Side-chain variants of a minibinder against a tetratricopeptide repeat protein

The starting design was a 71-residue helical minibinder that lay across the helices of a tetratricopeptide repeat protein from Hyphomicrobiales, meeting it mainly through its own first two helices and the loop between them. All structures and binding outcomes described here were predicted computationally, and none was measured.

Target sequence: MQEPTDVKYYPSDEPVRMGLEQYNRGNYGISQRYFKDAVEKAPRDVTAWVGLAASYDKLRRFDLADQAYAQAIRLGGETVQILNDQGYSLMLRGNLNGARRKFERAYSLDPGNPVIANNLELLNGSRKFIERPPNNQP

Starting design: MTLRELLLEFARVSPGPFIYILFAQLHKEMKRKLESGEMSREEVLAVIEEKTSGYTEEQKELVRKIVELDL

This is the structural model for those sequences.
């Protein structure tokens, strides 16, 4: 059986896949271990660093999440992915002004992104969504 | 259903932004490669299936709908 040589051999591919699976299942301790293995095997894999940071956020280990985000930024810059995930991390800590700034920067890089717009709407409505603009559909 | 509505639903069923932004970026990049001719439709679908293999069944169903609508 011949396999495409450039598609399937990345040392971090397997642990990233497993980390994603565990993250989706809510097993954040296990996902953290897989993403840590991924960054050890491929220290330049930005996705693996963001996955590690996201796992630390769910574990409420925010100092470790910040370190992992910093590595992701050093390698790949302040991308939409990283800015939006940092905004979420700041929300989890109750820093809503910081979260808003991160989401706004992410939106400026990807204007019209419906997921980021929804995050900003959630922040604006976090105190309550009861004030309906009279001429807008809710 | 619009692409916007499907992406928002995907975000609602995901545990956090790491997953749904990651998928949105994958979708955008695969669309770009398909339209430029850099990748065939079959190659694009294979990459998407590989990258989403760990998703829940609810997420995978939405991925399939998004792919069928927009790719």
């Amino acid at each position: 059986m011949q396999e495409p040589t450039d598609v399937k051999y990345y040392p971090s591919d397997e642990p990233v896949r497993m980390g994603l699976e565990q993250y989706n299942r809510g097993n954040y301790g296990i996902s953290q271990r897989y993403f840590k293995d991924a960054v050890e095997k491929a220290p330049r894999d930005v996705t693996a660093w963001v996955g590690l940071a996201a796992s630390y956020d769910k574990l409420r280990r925010f100092d470790l999440a910040d370190q992992a985000y910093a590595q992701a930024i050093r390698l790949g810059g302040e991308t939409v992915q990283i800015l939006n995930d940092q905004g979420y991390s700041l929300m989890l800590r109750g820093n809503l002004n910081g979260a808003r700034r991160k989401f706004e920067r992410a939106y400026s890089l990807d204007p019209g992104n419906p997921v980021i717009a929804n995050n900003l709407e959630l922040l604006n409505g976090s105190r309550k969504f009861i004030e309906r603009p009279p001429n807008n559909q809710p | 259903m619009t692409l916007r509505e499907l992406l928002l639903e995907f975000a609602r069923v995901s545990p956090g932004p790491f997953i749904y932004i990651l998928f949105a970026q994958l979708h955008k990049e695969m669309k770009r490669k398909l339209e430029s001719g850099e990748m065939s439709r079959e190659e694009v679908l294979a990459v998407i299936e590989e990258k989403t293999s760990g998703y829940t069944e609810e997420q995978k169903e939405l991925v399939r709908k998004i792919v069928e609508l927009d790719l």

Binder helix 1 rested against target residues P114, V115 and N118. The following loop and helix 2 covered a broader target surface, extending from L20 and Y23 across V50 and A54 to D85 and Y88. Each trial swapped one or more binder residues in the best design so far and was judged against that design.

The first trial made the swap L8→D in helix 1, where leucine lay against target P114 and N118. The modelled interaction became far weaker, and the binder could not be placed reliably. A short, charged side chain probably suited this partly nonpolar patch poorly.

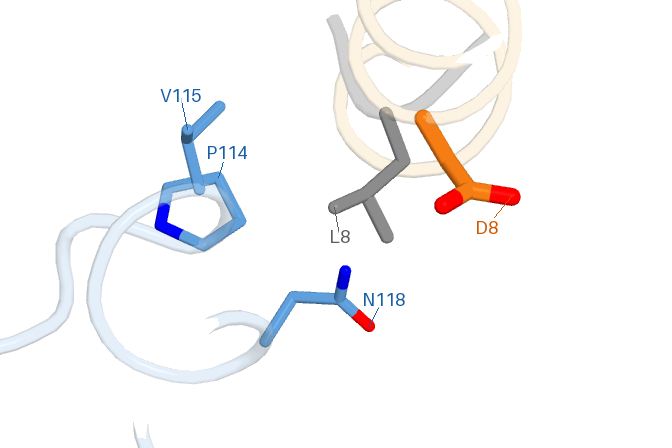
L8→D laid onto the earlier pose near target P114, V115 and N118, with the old side chain gray, the new one orange and target residues blue. These views use one predicted model apiece and draw its polar contacts as dashes; only those that persist from model to model count as bonds in the text.

Next came I21→T in helix 2, replacing an isoleucine that touched target Q81 and N84. The variant was superior by the score and was carried forward. Threonine kept both contacts and added a hydrogen bond to target D85, suggesting that its hydroxyl matched these polar neighbours better than hydrocarbon alone.

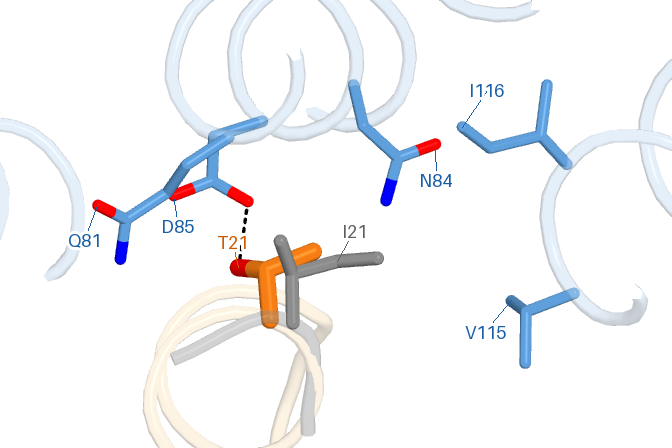
I21→T beside target Q81, N84 and D85.

L8→H replaced the leucine that now contacted target P114, V115 and N118. This weakened the modelled interaction. Histidine touched only P114, and several contacts elsewhere disappeared, including the hydrogen bond from binder T21. Its flat, polar ring apparently fitted less well than leucine.

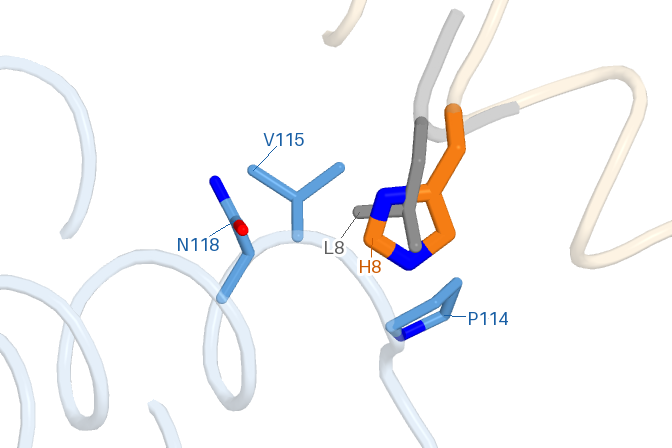
L8→H beside target P114, V115 and N118.

In A11→R, a long, charged residue replaced a helix 1 alanine that rested on target V115. The modelled interaction grew stronger, and the swap was kept. Arginine still met V115, while binder I19 gained a contact with target L20. These small differences did not clearly explain the gain.

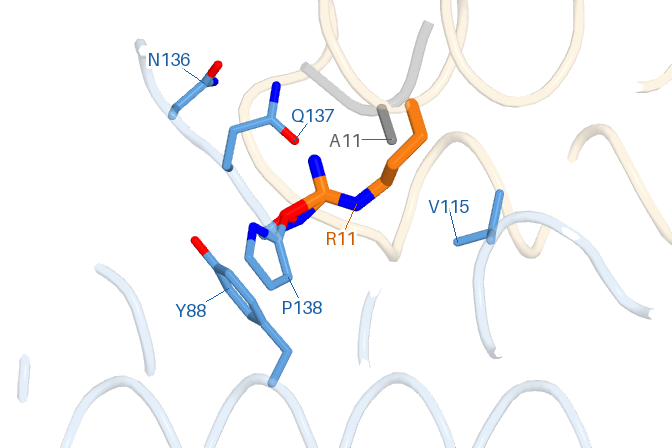
A11→R with target Y88 and V115.

P17→F altered the start of helix 2, where proline sat against target D85 and Y88. By the score, the result was far inferior. Phenylalanine reached target N84, Y88, F103, V115 and N119, but the binder shifted, separating its L8 from target P114 and its I19 from target L20. The larger ring probably could not fit without disturbing the surrounding interface.

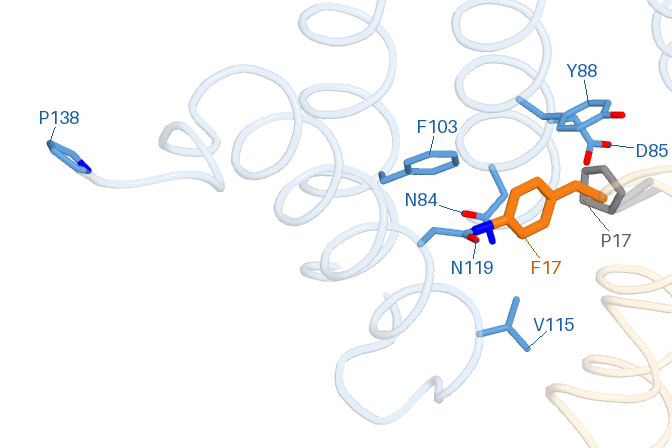
P17→F among target N84, D85, Y88, F103, V115 and N119.

F18→K exchanged a helix 2 phenylalanine seated in a pocket formed by target L20, F35, V50, G51 and A54. The modelled interaction was much weaker, and no dependable pose emerged. Burying a charge among these nonpolar residues was likely costly, as was losing the ring that filled the space.

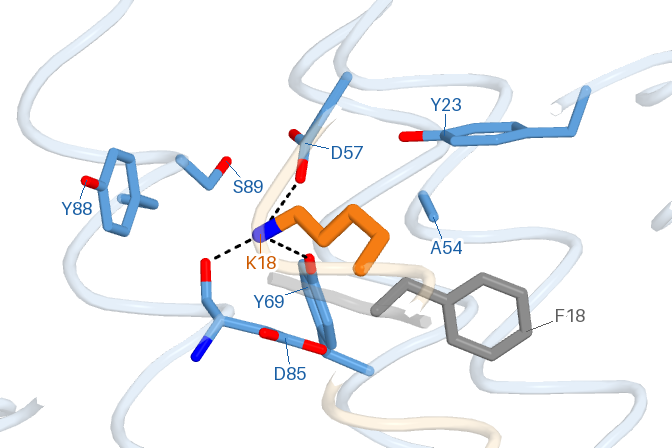
F18→K with target Y23, A54, D57 and D85.

The next trial combined L8→E, R12→M and F18→I. Binder L8 lay on target P114, V115 and N118, binder R12 grazed target R132, and binder F18 occupied its pocket. The combination proved far inferior by the score, with no reliable placement on the target. A negative charge at position 8 recalled L8→D, but the loss could not be assigned to any one swap.

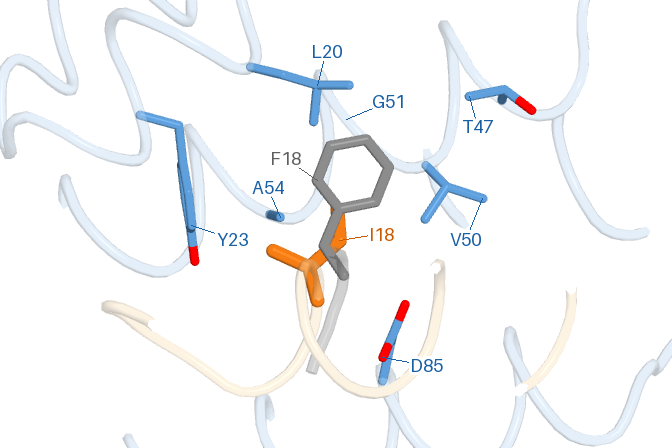
F18→I from the combined trial, with target L20, Y23, V50, G51 and A54.

R11→Y put an aromatic ring in place of the arginine resting on target V115. A weaker modelled interaction followed. Tyrosine retained V115 and hydrogen-bonded to target N119, but binder T21 lost its hydrogen bond to target D85, and binder Q25 and T56 parted from target Q81 and N24, respectively. Those losses may have outweighed the new bond.

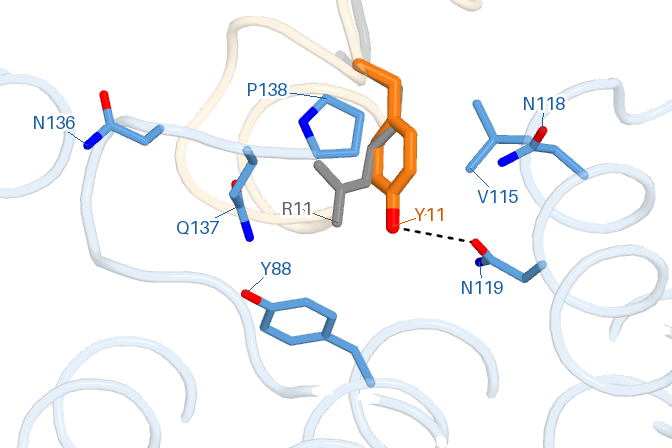
R11→Y near target V115, N118 and N119.

P15→A changed the loop proline, which touched target Y23 and N24 and hydrogen-bonded through its backbone to target K58. This variant was inferior by the score. Alanine made backbone hydrogen bonds to target K58 and Y88, and binder G54 gained one to target N24, but the proline's packing was gone. Here the ring's shape or rigidity seemed to be worth more than the added bonds.

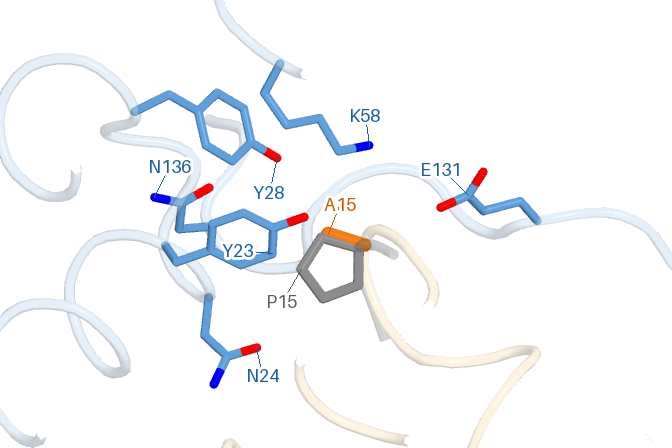
P15→A near target Y23, N24 and K58.

R4→N shortened a helix 1 side chain that leaned on target P114. The modelled interaction was essentially unchanged, and arginine stayed. Asparagine made the same contact, which evidently required neither length nor charge.

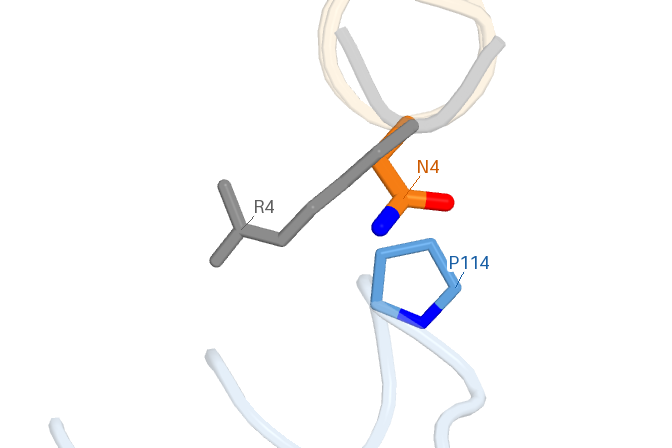
R4→N beside target P114.

P15→Q returned to the proline beside target Y23, N24 and K58. The modelled interaction weakened sharply. Glutamine hydrogen-bonded through its backbone to target Y23, and through its side chain to target Y28 and the backbone of N24. In this design, those bonds apparently did not make up for the proline's packing and its link to K58.

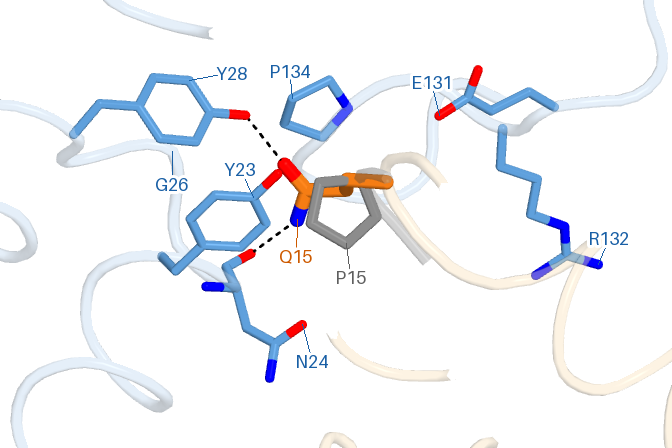
P15→Q near target Y23, N24 and Y28.

L7→Y, Q25→G and Y55→F were then made together. The leucine had contacted target P114, the glutamine had met target Q81, and the tyrosine had only brushed target N24. Superior by the score, this became the best design so far. Binder Y7 spanned target P114 and V115, G25 had no persistent partner, and F55 remained peripheral. Binder R4 gained a salt bridge to target E121, while L8 left target P114 and both L8 and R11 left V115. The broader ring at position 7 and the salt bridge may have helped, although no swap was tested alone.

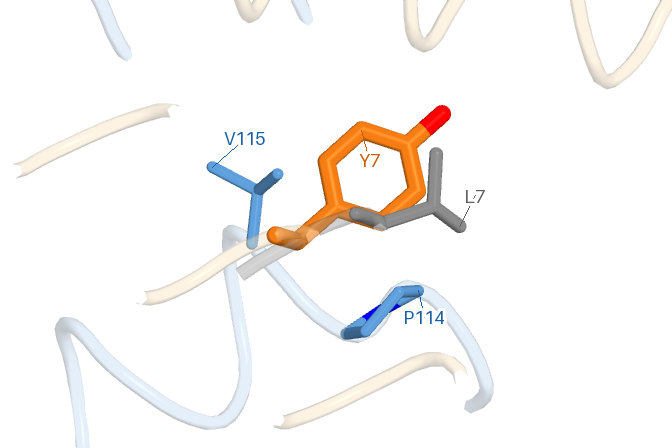
L7→Y beside target P114 and V115.

P15→Q was repeated on this new background, where proline still met target Y23, N24 and K58. This time the modelled interaction held about level, and proline was retained. Glutamine made backbone hydrogen bonds to both Y23 and K58, and binder R11 gained contact with target N118. The cost of replacing proline thus appeared to depend on the rest of the binder.

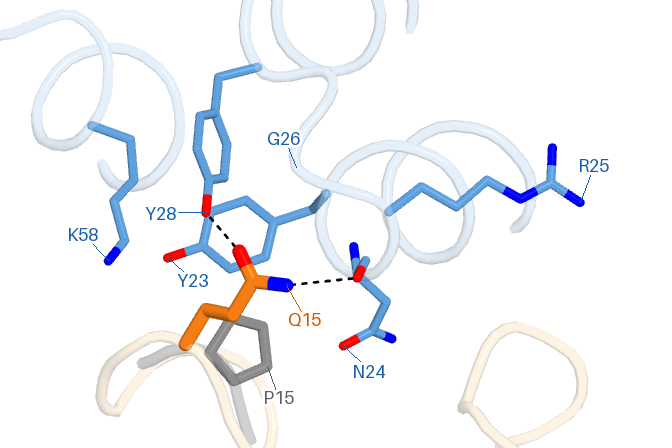
P15→Q near target Y23, N24 and K58.

I19→L moved the branch point of a helix 2 side chain lying against target Y23 and N24. The modelled interaction got weaker. Leucine kept Y23 but traded N24 for target L20, and binder Y7 lost target V115. Since the two residues are similarly hydrophobic, shape was the likely cause.

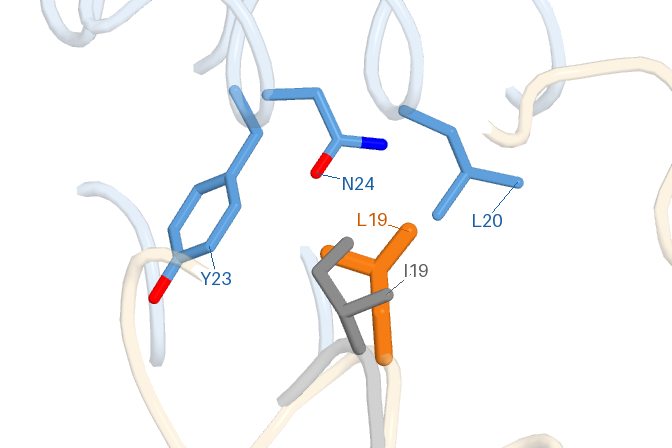
I19→L with target L20, Y23 and N24.

K28→F replaced the helix 2 lysine that formed a salt bridge with target D110. The variant was comparable by the score and was not carried forward. Phenylalanine settled against target P114 instead, so nonpolar contact may have offset the lost charge pair.

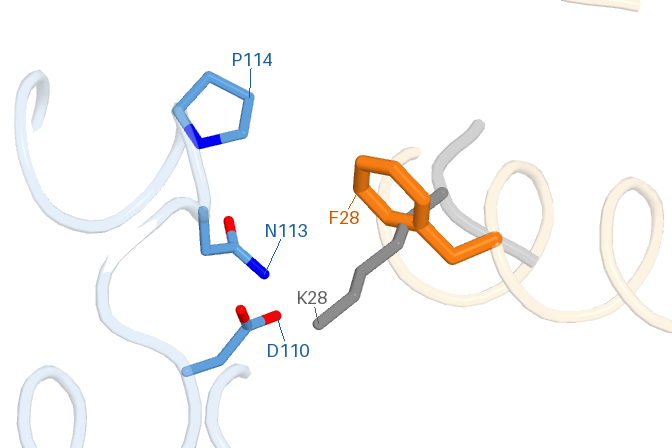
K28→F near target D110 and P114.

F18→I was then tried alone, with the phenylalanine enclosed by target L20, Y23, F35, V50, G51 and A54. It left the modelled interaction far weaker. Isoleucine did not reach L20 or F35, binder R4 lost its salt bridge, and binder Y7 came away from target P114. Together with the lysine variant, this suggested that the pocket needed the size and shape of the ring as well as its hydrophobicity.

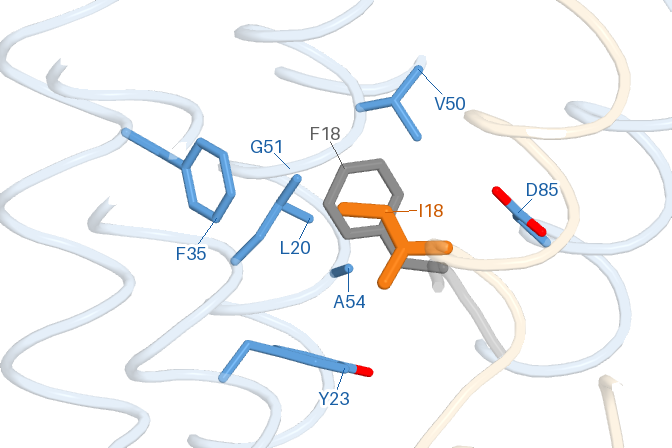
F18→I among target L20, Y23, F35, V50, G51 and A54.

Another trial joined R4→N, Y7→F and F55→T. The arginine had bonded to target N118 and E121, the tyrosine had covered target P114 and V115, and the phenylalanine had skimmed target N24. The outcome was far inferior by the score. In a shifted pose, binder N4 touched target P114, while F7 and T55 made only glancing contact. Binder L8 and R11 returned to target V115, and T21 lost target N84. Although R4→N had been neutral earlier, it now removed a salt bridge, but its share of the loss could not be separated from that of the other swaps.

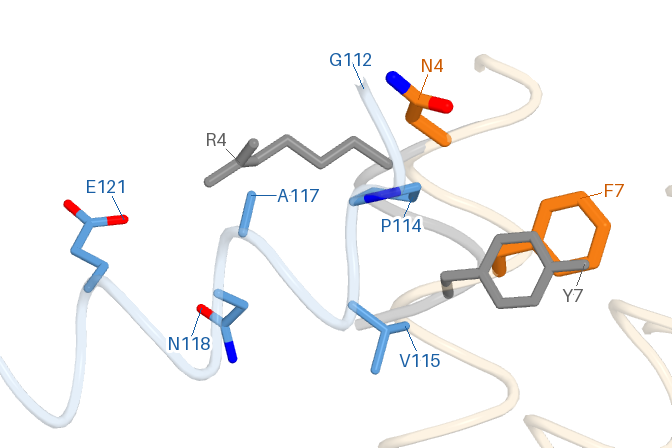
R4→N and Y7→F near target P114, V115, N118 and E121.

The best design overall carried L7→Y, A11→R, I21→T, Q25→G and Y55→F. It was far superior to the start by the score, and its interface was predicted with confidence.

Final design: MTLRELYLEFRRVSPGPFIYTLFAGLHKEMKRKLESGEMSREEVLAVIEEKTSGFTEEQKELVRKIVELDL

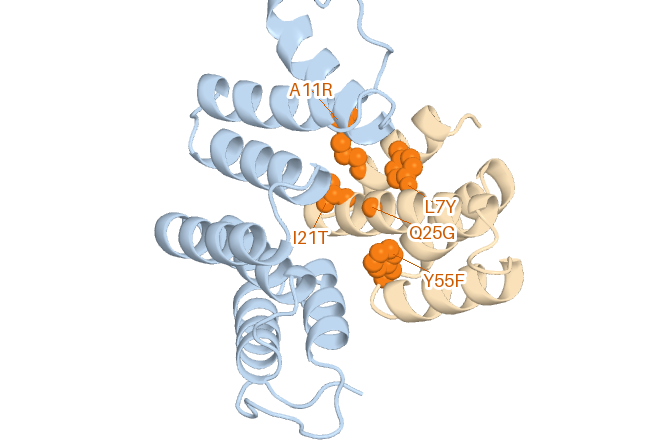
The final complex, with the target pale blue, the binder pale orange and side chains that differ from the start as orange spheres.

Against this target, the predictions favored an interface centred on binder helix 2. It had phenylalanine at position 18 filling the nonpolar pocket, compact proline at 17 against target D85 and Y88, isoleucine at 19 against target Y23 and N24, and threonine at 21 hydrogen-bonding to D85. Proline was the safest choice at loop position 15, although one background tolerated glutamine, and position 28 accepted either lysine or phenylalanine. On helix 1, they favored leucine at 8 and arginine at 11. Tyrosine at 7 over target P114 and V115, and arginine at 4 paired with target E121, were supported only by combined swaps. The predictions argued against charged or smaller side chains at binder position 18, a bulky ring at 17, acidic residues or histidine at 8, and new hydrogen bonds made at the expense of existing packing.